User: The target is a flavodoxin-like domain-containing protein from Microbacteriaceae.

Target sequence: MKIVIVYESMFGNTRQIAEAIAEAEKDLALVSVVNVNEITPAVLANADAVIVGAPTHAHSLSRPETRAEAAKEASDPEQGLTLEPKASETGVREWLASKPDVPAYFAAFDTRADVPRVLSGAASAKIDRKLLKLGAKRLVDAESFLVKDNRLERDEQDRAAAWGLRVAQAAEKQLAHAR

Starting binder sequence: MSEFERIKRELAENFQPGVPMDKRRVEELFAALAARYRAAGGTAEELFDYLSERIPGFRIRFQRAVLGYQ

Predicted structure:
Amino acid sequence: MKIVIVYESMFGNTRQIAEAIAEAEKDLALVSVVNVNEITPAVLANADAVIVGAPTHAHSLSRPETRAEAAKEASDPEQGLTLEPKASETGVREWLASKPDVPAYFAAFDTRADVPRVLSGAASAKIDRKLLKLGAKRLVDAESFLVKDNRLERDEQDRAAAWGLRVAQAAEKQLAHAR
Amino acid sequence: MSEFERIKRELAENFQPGVPMDKRRVEELFAALAARYRAAGGTAEELFDYLSERIPGFRIRFQRAVLGYQ
């Protein structure tokens, strides 16, 4: 089976989670990890499942203004931040608003501040709702991975690997039933 | 004035020009408003959008000062 992971990342945290998921799934699936600004309809049409991940900005998916502000903060060398390729372009919000033809099965994840969810929100909740509205079926509940001081908390990549394995196992089970 | 409006007023004071933000108090005030929103059938995301329309700079400053970047 084929899984595509579509991600948005400002400072690499969401990309690292996407890569940990892909590594954990590689024995069950052919996995592609693709920046949201590089995803094509052909790659989506060829996948059995899509995993979508994004950073949480102000309770939701990023907006042009929050991406621009993050890029401004990265331009200060004292911050020690490195902006990801294409981070200032479009994001998952705009991509989902374009109503792409997605695979039948999905899972969603986000990165969010290591604070109570009432304060941060979770972008994956919005991704989940949008993918359901596009007609895709949820494989597992959405998941958040925690960031403190602009870096992943300890153990989050291990949590991502475990979650990724559950996603691939659920996809394998769903495809077996569809046969 | 309602307790919701009192909490909202104190929250907004932390976003006035030249006023140092009390981050811990901002977190408490936002959580209190969110609890009231949920009790009325709303969501914390809807509250965040509501506050962003009424408090100048709320979205950007809350993201930068309270949450950081992910």
């Amino acid at each position: 089976m084929k899984i595509v992971i579509v991600y948005e990342s400002m400072f690499g945290n969401t990309r690292q989670i996407a890569e940990a998921i892909a590594e954990a799934e590689k024995d069950l699936a052919l996995v592609s990890v693709v920046n949201v600004n590089e995803i094509t309809p052909a790659v989506l049409a060829n996948a059995d499942a899509v995993i979508v991940g994004a950073p949480t900005h102000a309770h939701s998916l990023s907006r042009p203004e929050t991406r621009a502000e993050a890029a401004k903060e990265a331009s200060d060398p004292e911050q020690g931040l490195t902006l990801e390729p294409k981070a200032s372009e479009t994001g998952v919000r705009e991509w989902l608003a374009s109503k792409p033809d997605v695979p039948a099965y999905f899972a969603a994840f986000d990165t969010r501040a290591d604070v109570p969810r009432v304060l941060s929100g979770a972008a994956s909740a919005k991704i989940d709702r949008k993918l359901l509205k596009l007609g895709a079926k949820r494989l597992v509940d959405a998941e958040s991975f925690l960031v403190k001081d602009n870096r992943l908390e300890r153990d989050e990549q291990d949590r991502a690997a475990a979650w990724g394995l559950r996603v691939a196992q659920a996809a394998e089970k769903q495809l077996a039933h569809a046969r | 004035m309602s307790e919701f409006e009192r909490i909202k007023r104190e929250l907004a004071e932390n976003f006035q020009p030249g006023v140092p933000m009390d981050k811990r108090r901002v977190e408490e005030l936002f959580a209190a408003l969110a609890a009231r929103y949920r009790a009325a059938g709303g969501t914390a995301e809807e509250l965040f959008d509501y506050l962003s329309e009424r408090i100048p700079g709320f979205r950007i400053r809350f993201q930068r000062a309270v949450l950081g970047y992910q």

Reply: All structures and binding effects discussed here are inferred by computation, not observed in experiments.

User: The first mutant is Glu27Gln + Gln63Arg. Binder Glu27 rests against target Leu119, while Gln63 touches target His57 and hydrogen-bonds to the Ala58 backbone. Weaker or stronger than the start?

Reply: Much weaker, by prediction. The model finds no reliable placement for the binder, so new contacts cannot be described. Arginine may fit poorly where glutamine meets the target backbone, but either substitution could be responsible.

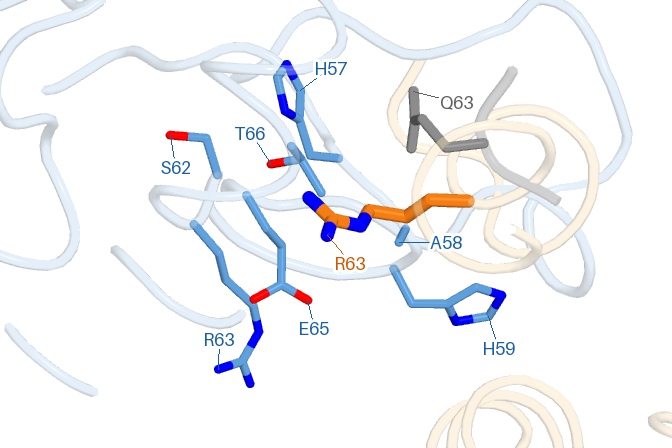
Gln63Arg laid onto the earlier pose near target His57, Ala58 and Arg63, with the old side chain gray, the new one orange and target residues blue. In every panel, a dashed line is a polar contact in that particular model; the discussion ignores those that don't recur across predictions.

User: Binder Ala31 grazes target Val118, and Ala44 grazes His59 and Val118. Would Ala31Gly + Ala44Glu likely compromise the binder's hold?

Reply: Yes, the predicted hold loosens. Gly31 only brushes the target, Glu44 lies against Val118, and binder Glu45 loses its hydrogen bond to target Ser60. Glycine may destabilize the second helix, and a carboxylate may be unwelcome beside valine.

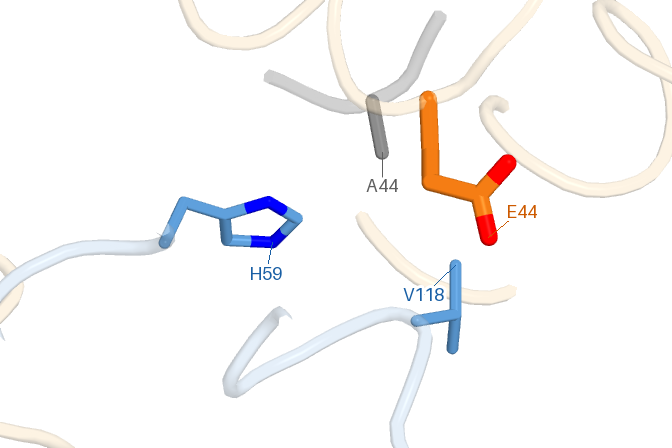
Ala44Glu beside target His59 and Val118.

User: In the fourth helix, binder Ile60 contacts target Glu65, Thr66 and Glu69, while Phe62 hardly reaches Leu119. Should Ile60Leu + Phe62Trp bind worse than the start?

Reply: No, it should bind better, and it becomes the best design so far. Leu60 keeps Glu65 and Thr66. Trp62 presses against Leu119 and hydrogen-bonds to its backbone, while binder Phe30 gains Val118. Tryptophan's larger ring and NH donor offer a plausible explanation, though this pair does not separate the two substitutions.

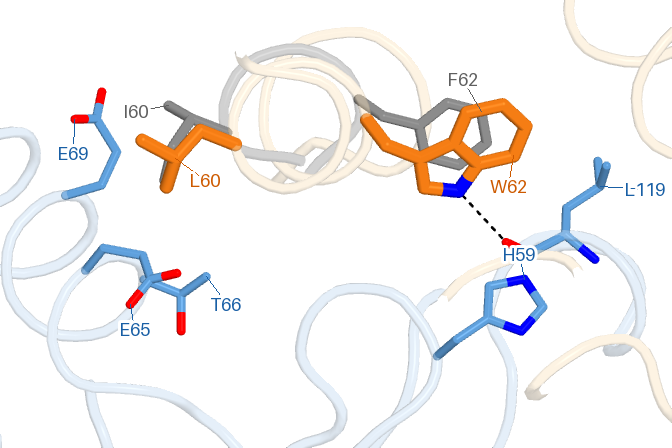
Ile60Leu and Phe62Trp with target Glu65, Thr66, Glu69 and Leu119.

User: Binder Ala44 still skims target His59 and Val118, and Gln63 still bonds to the Ala58 backbone. Weaker or stronger with Ala44Leu + Gln63Tyr?

Reply: Far weaker in the model. Leu44 contacts His59 and Val118, and Tyr63 stays against His57, but the bond to Ala58 disappears. Losing the glutamine amide may be costly, or leucine may crowd its site.

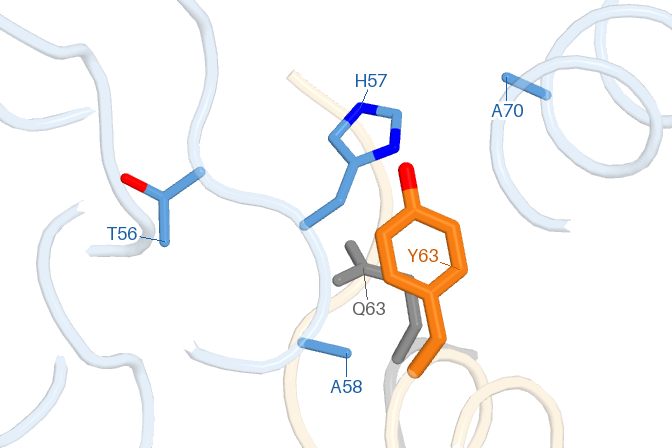
Gln63Tyr near target Thr56, His57 and Ala58.

User: Binder Phe48 sits against target Ala58 and His59, and Trp62 holds Leu119. Would Phe48Trp + Trp62His compromise the hold?

Reply: Yes, the computed hold is much weaker. Trp48 keeps both contacts and adds a hydrogen bond to the Ala58 backbone, but His62 scarcely reaches Leu119 and loses the backbone bond there. Histidine is probably too small to replace tryptophan, although Trp48 could also contribute.

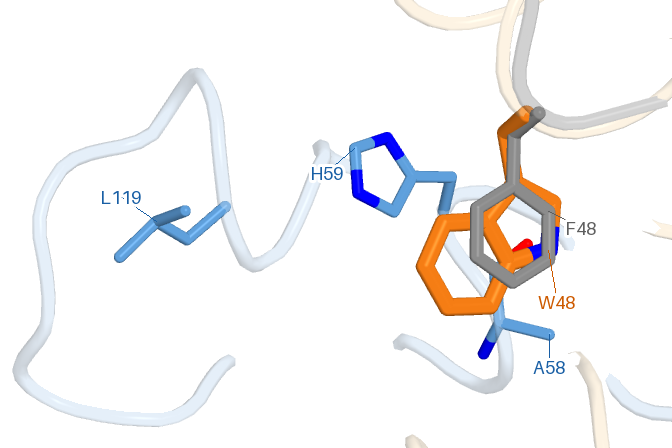
Phe48Trp with target Ala58, His59 and Leu119.

User: Binder Glu45 forms salt bridges with target Lys126 and Arg129, and Leu67 contacts Ala113 and Ser120. Should Glu45Ala + Leu67Val bind worse than the best design so far?

Reply: Yes, it is expected to bind worse. Ala45 loses both salt bridges, and Val67 reaches Ser120 but not Ala113. Charge pairing and nonpolar packing are lost together, so either may matter.

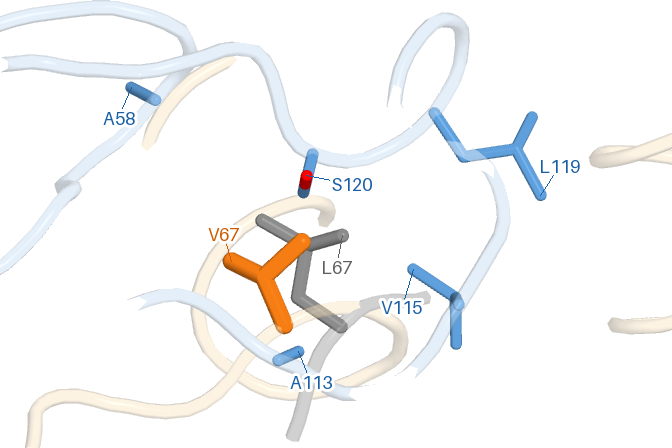
Leu67Val near target Ala113 and Ser120.

User: Binder Ala34, in the second helix, makes only glancing contact with target Val118. Weaker or stronger with Ala34Gly?

Reply: The prediction is much weaker. Gly34 has no lasting target contact, and binder Phe30 trades target His59 for Leu119. So small a contact hardly explains the drop. More likely, alanine supports the helix that positions Phe30, and flexible glycine unsettles it.

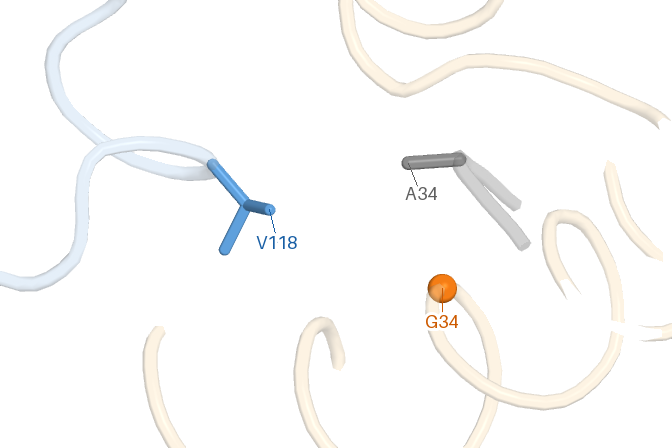
Ala34Gly beside target Val118.

User: Binder Arg59 leans on target Thr66 and Arg63, bringing two positive charges together. Would Arg59Gln compromise the hold?

Reply: Yes, severely, according to the prediction. Yet Gln59 keeps those contacts and gains hydrogen bonds to target Arg63 and the backbones of His57 and Leu61. The contacts do not explain this result; extra modelled hydrogen bonds need not mean a better design.

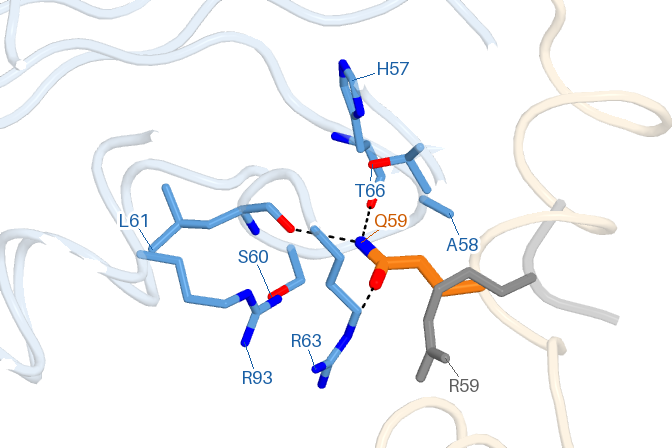
Arg59Gln among target His57, Leu61, Arg63 and Thr66.

User: Binder Phe30 touches target His59 and Val118, and Tyr69, in the terminal loop, touches Phe11, Ala70 and Glu73. Should Phe30Trp + Tyr69Asn bind worse?

Reply: Yes, it should bind far worse. Trp30 gives up His59 but contacts Leu119 and hydrogen-bonds to the Val118 backbone. Asn69 makes no persistent target contact. Removing the aromatic ring probably frees the binder's tail, though Trp30 may share the blame.

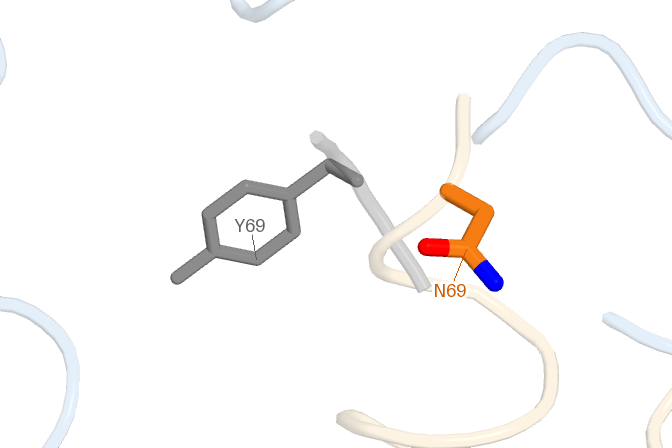
Tyr69Asn, with the old binder laid onto the new pose and no target residue close enough to be drawn.

User: Binder Glu45 pairs with target Lys126 and Arg129, and Tyr69 lies against Phe11, Ala70 and Glu73. Weaker or stronger with Glu45Asp + Tyr69Trp?

Reply: Stronger, by prediction, making this the best design so far. Asp45 loses Arg129 but keeps the Lys126 salt bridge and hydrogen-bonds to target His59. Trp69 retains tyrosine's partners, adds His57, Thr66 and Glu69, and hydrogen-bonds to Glu73. Neighboring binder Gln70 gains a backbone hydrogen bond to target Thr111. The broader ring may anchor the tail better, but neither substitution is tested alone.

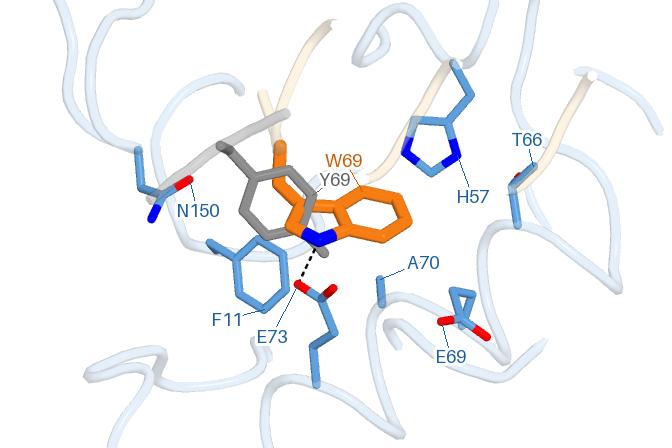
Tyr69Trp among target Phe11, His57, Thr66, Glu69, Ala70 and Glu73.

User: Binder Leu60 contacts target Glu65 and Thr66. Would going back with Leu60Ile compromise the hold?

Reply: Unlikely; the predicted hold stays about the same, and Leu60 is kept. Ile60 regains target Glu69 without evident benefit. Either side chain seems to suit this spot, which suggests that Trp62 drives the earlier gain from Ile60Leu + Phe62Trp.

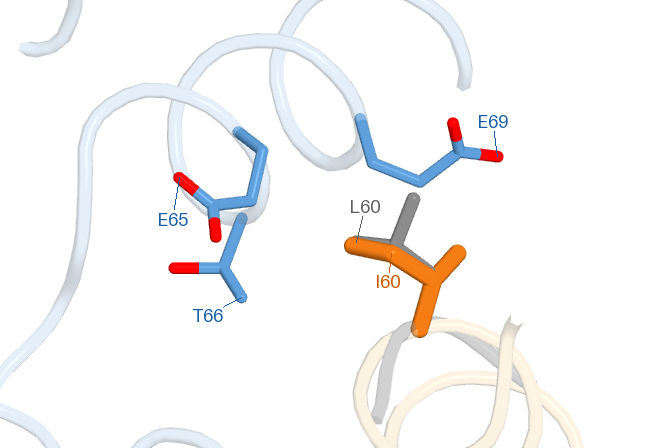
Leu60Ile beside target Glu65, Thr66 and Glu69.

User: Binder Ala31 now has no consistent contact with the target. Should Ala31Gln bind worse?

Reply: No, it is predicted to bind better and becomes the best design so far. Gln31 reaches target Val118 and Leu119. Its longer chain probably covers part of this nonpolar patch while leaving the amide near water.

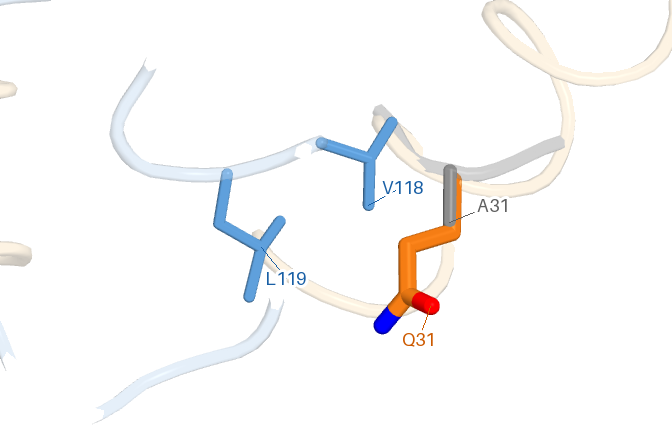
Ala31Gln with target Val118 and Leu119.

User: Binder Arg59 still rests on target Thr66 and the like-charged Arg63. Weaker or stronger with Arg59Leu?

Reply: Neither, in the model, so Arg59 stays. Leu59 leaves those partners for target Ala58. Positive charge therefore seems dispensable here, but removing it brings no gain. The contacts leave unclear why leucine is tolerated when glutamine, in an earlier design, is not.

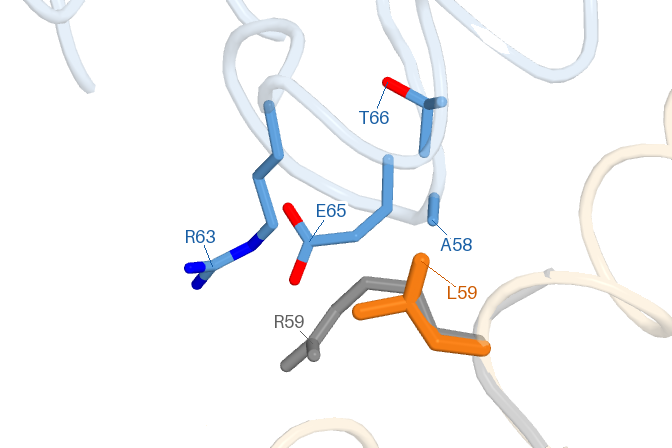
Arg59Leu near target Ala58, Arg63 and Thr66.

User: Binder Trp62 packs and hydrogen-bonds at target Leu119. Gln70 contacts Thr111, Arg112, Ala113 and Val147, with its backbone bonded to Thr111. Would Trp62Ile + Gln70Trp compromise the hold?

Reply: Yes, the modelled hold weakens sharply. Ile62 only brushes Leu119 and has no side-chain hydrogen-bond donor. Trp70 adds Pro55 and Thr56, trading the Thr111 bond for one to the Thr56 backbone, while binder Trp69 loses its bond to Glu73. As with His62, losing Trp62 is a likely cause, though Trp70 may also disturb the tail.

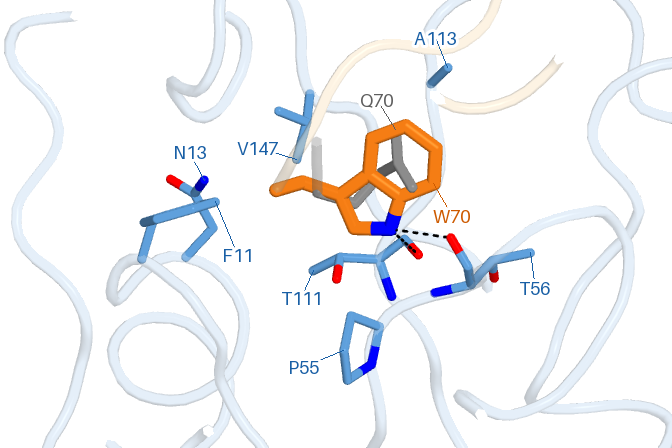
Gln70Trp among target Pro55, Thr56, Thr111, Ala113 and Val147.

User: Binder Phe30 spans target His59, Val118 and Leu119, and Trp69 fills the site between Phe11 and Glu73. Should Phe30Gln + Trp69Phe bind worse?

Reply: Yes, it is expected to bind much worse. Gln30 retains only a faint touch on Leu119, and binder Gln31 loses Val118. Phe69 keeps tryptophan's packing partners but cannot hydrogen-bond to Glu73. Both the uncovered nonpolar patch and the missing bond could contribute.

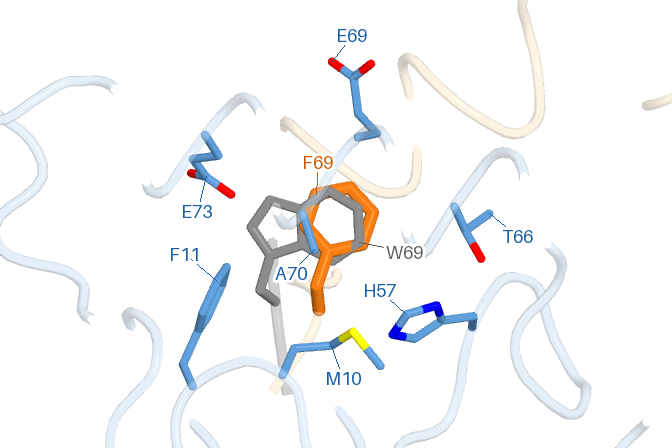
Trp69Phe among target Met10, Phe11, His57 and Glu73.

User: Binder Leu60 touches target Glu65 and Thr66, and Trp69 bonds to Glu73 while packing against Phe11 and nearby residues. Weaker or stronger with Leu60Ile + Trp69Arg?

Reply: Weaker, as computed. Ile60 again adds target Glu69. Arg69 forms a salt bridge with Glu73 but swings toward Gln79, Leu81 and Asn150, and binder Gln70 loses Thr111 and Val147. Since Leu60Ile alone is roughly neutral, Arg69 is the likely cause: a salt bridge apparently cannot replace the ring's packing.

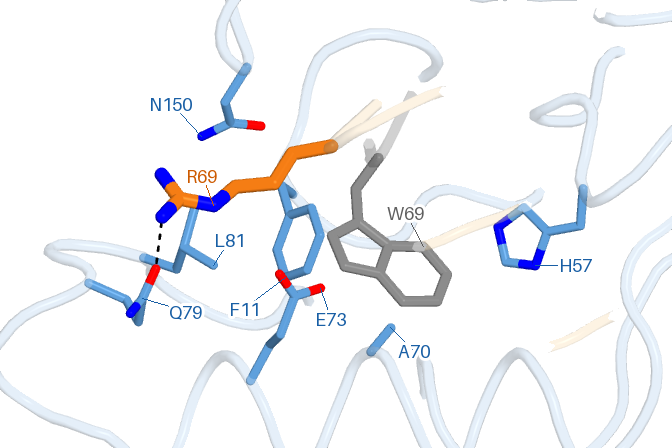
Trp69Arg near target Phe11, Glu73, Gln79, Leu81 and Asn150.

User: Binder Ala44 now contacts target Val118, while Gly68, in the terminal loop, has no stable target contact. Would Ala44Ile + Gly68Asn compromise the hold?

Reply: Yes, the predicted hold is far weaker. Neither new residue gains a partner. Binder Phe30 loses target His59, and the hydrogen bonds from Asp45 to His59 and Trp69 to Glu73 disappear. Isoleucine may crowd its neighbors, or the tail may need glycine's flexibility to seat Trp69.

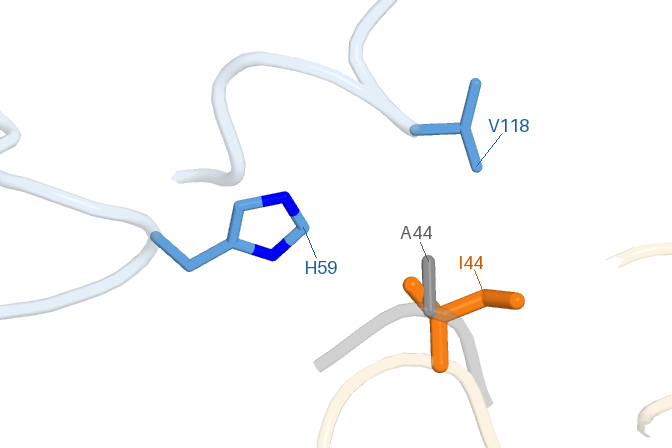
Ala44Ile beside target His59 and Val118.

User: Which design is best overall?

Reply: The one carrying Ala31Gln + Glu45Asp + Ile60Leu + Phe62Trp + Tyr69Trp. It is predicted to bind far better than the start, with a confidently modelled interface.

Final binder sequence: MSEFERIKRELAENFQPGVPMDKRRVEELFQALAARYRAAGGTADELFDYLSERIPGFRLRWQRAVLGWQ

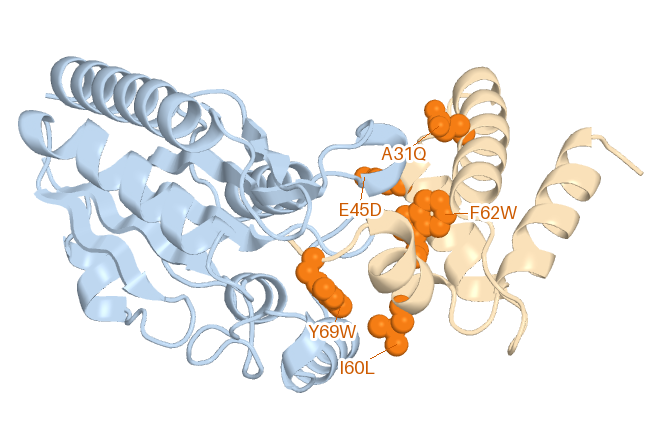
The whole final complex, with the target pale blue, the binder pale orange and side chains that differ from the start as orange spheres.

User: What does this target want from a binder?

Reply: The predictions favor covering the target's Val118 and Leu119 patch with binder Phe30, Gln31 and Trp62, the last also bonding to the backbone. They favor another tryptophan at binder position 69, packed against target Phe11 and bonded to Glu73, with Gln70 beside Thr111.

Between these sites, the favored design keeps Phe48 against target Ala58 and His59, Gln63 bonded to the Ala58 backbone, Leu67 against Ala113, and an acid at position 45 facing Lys126. Binder position 60 accepts leucine or isoleucine, and position 59 arginine or leucine.

The predictions argue against Gln59 and against glycine in the second helix, especially at position 34. Mutants that shrink the aromatics at 30, 62 or 69, enlarge Ala44, or replace Gln63 or Gly68 also fare poorly, though each carries a second substitution, so those warnings are less certain.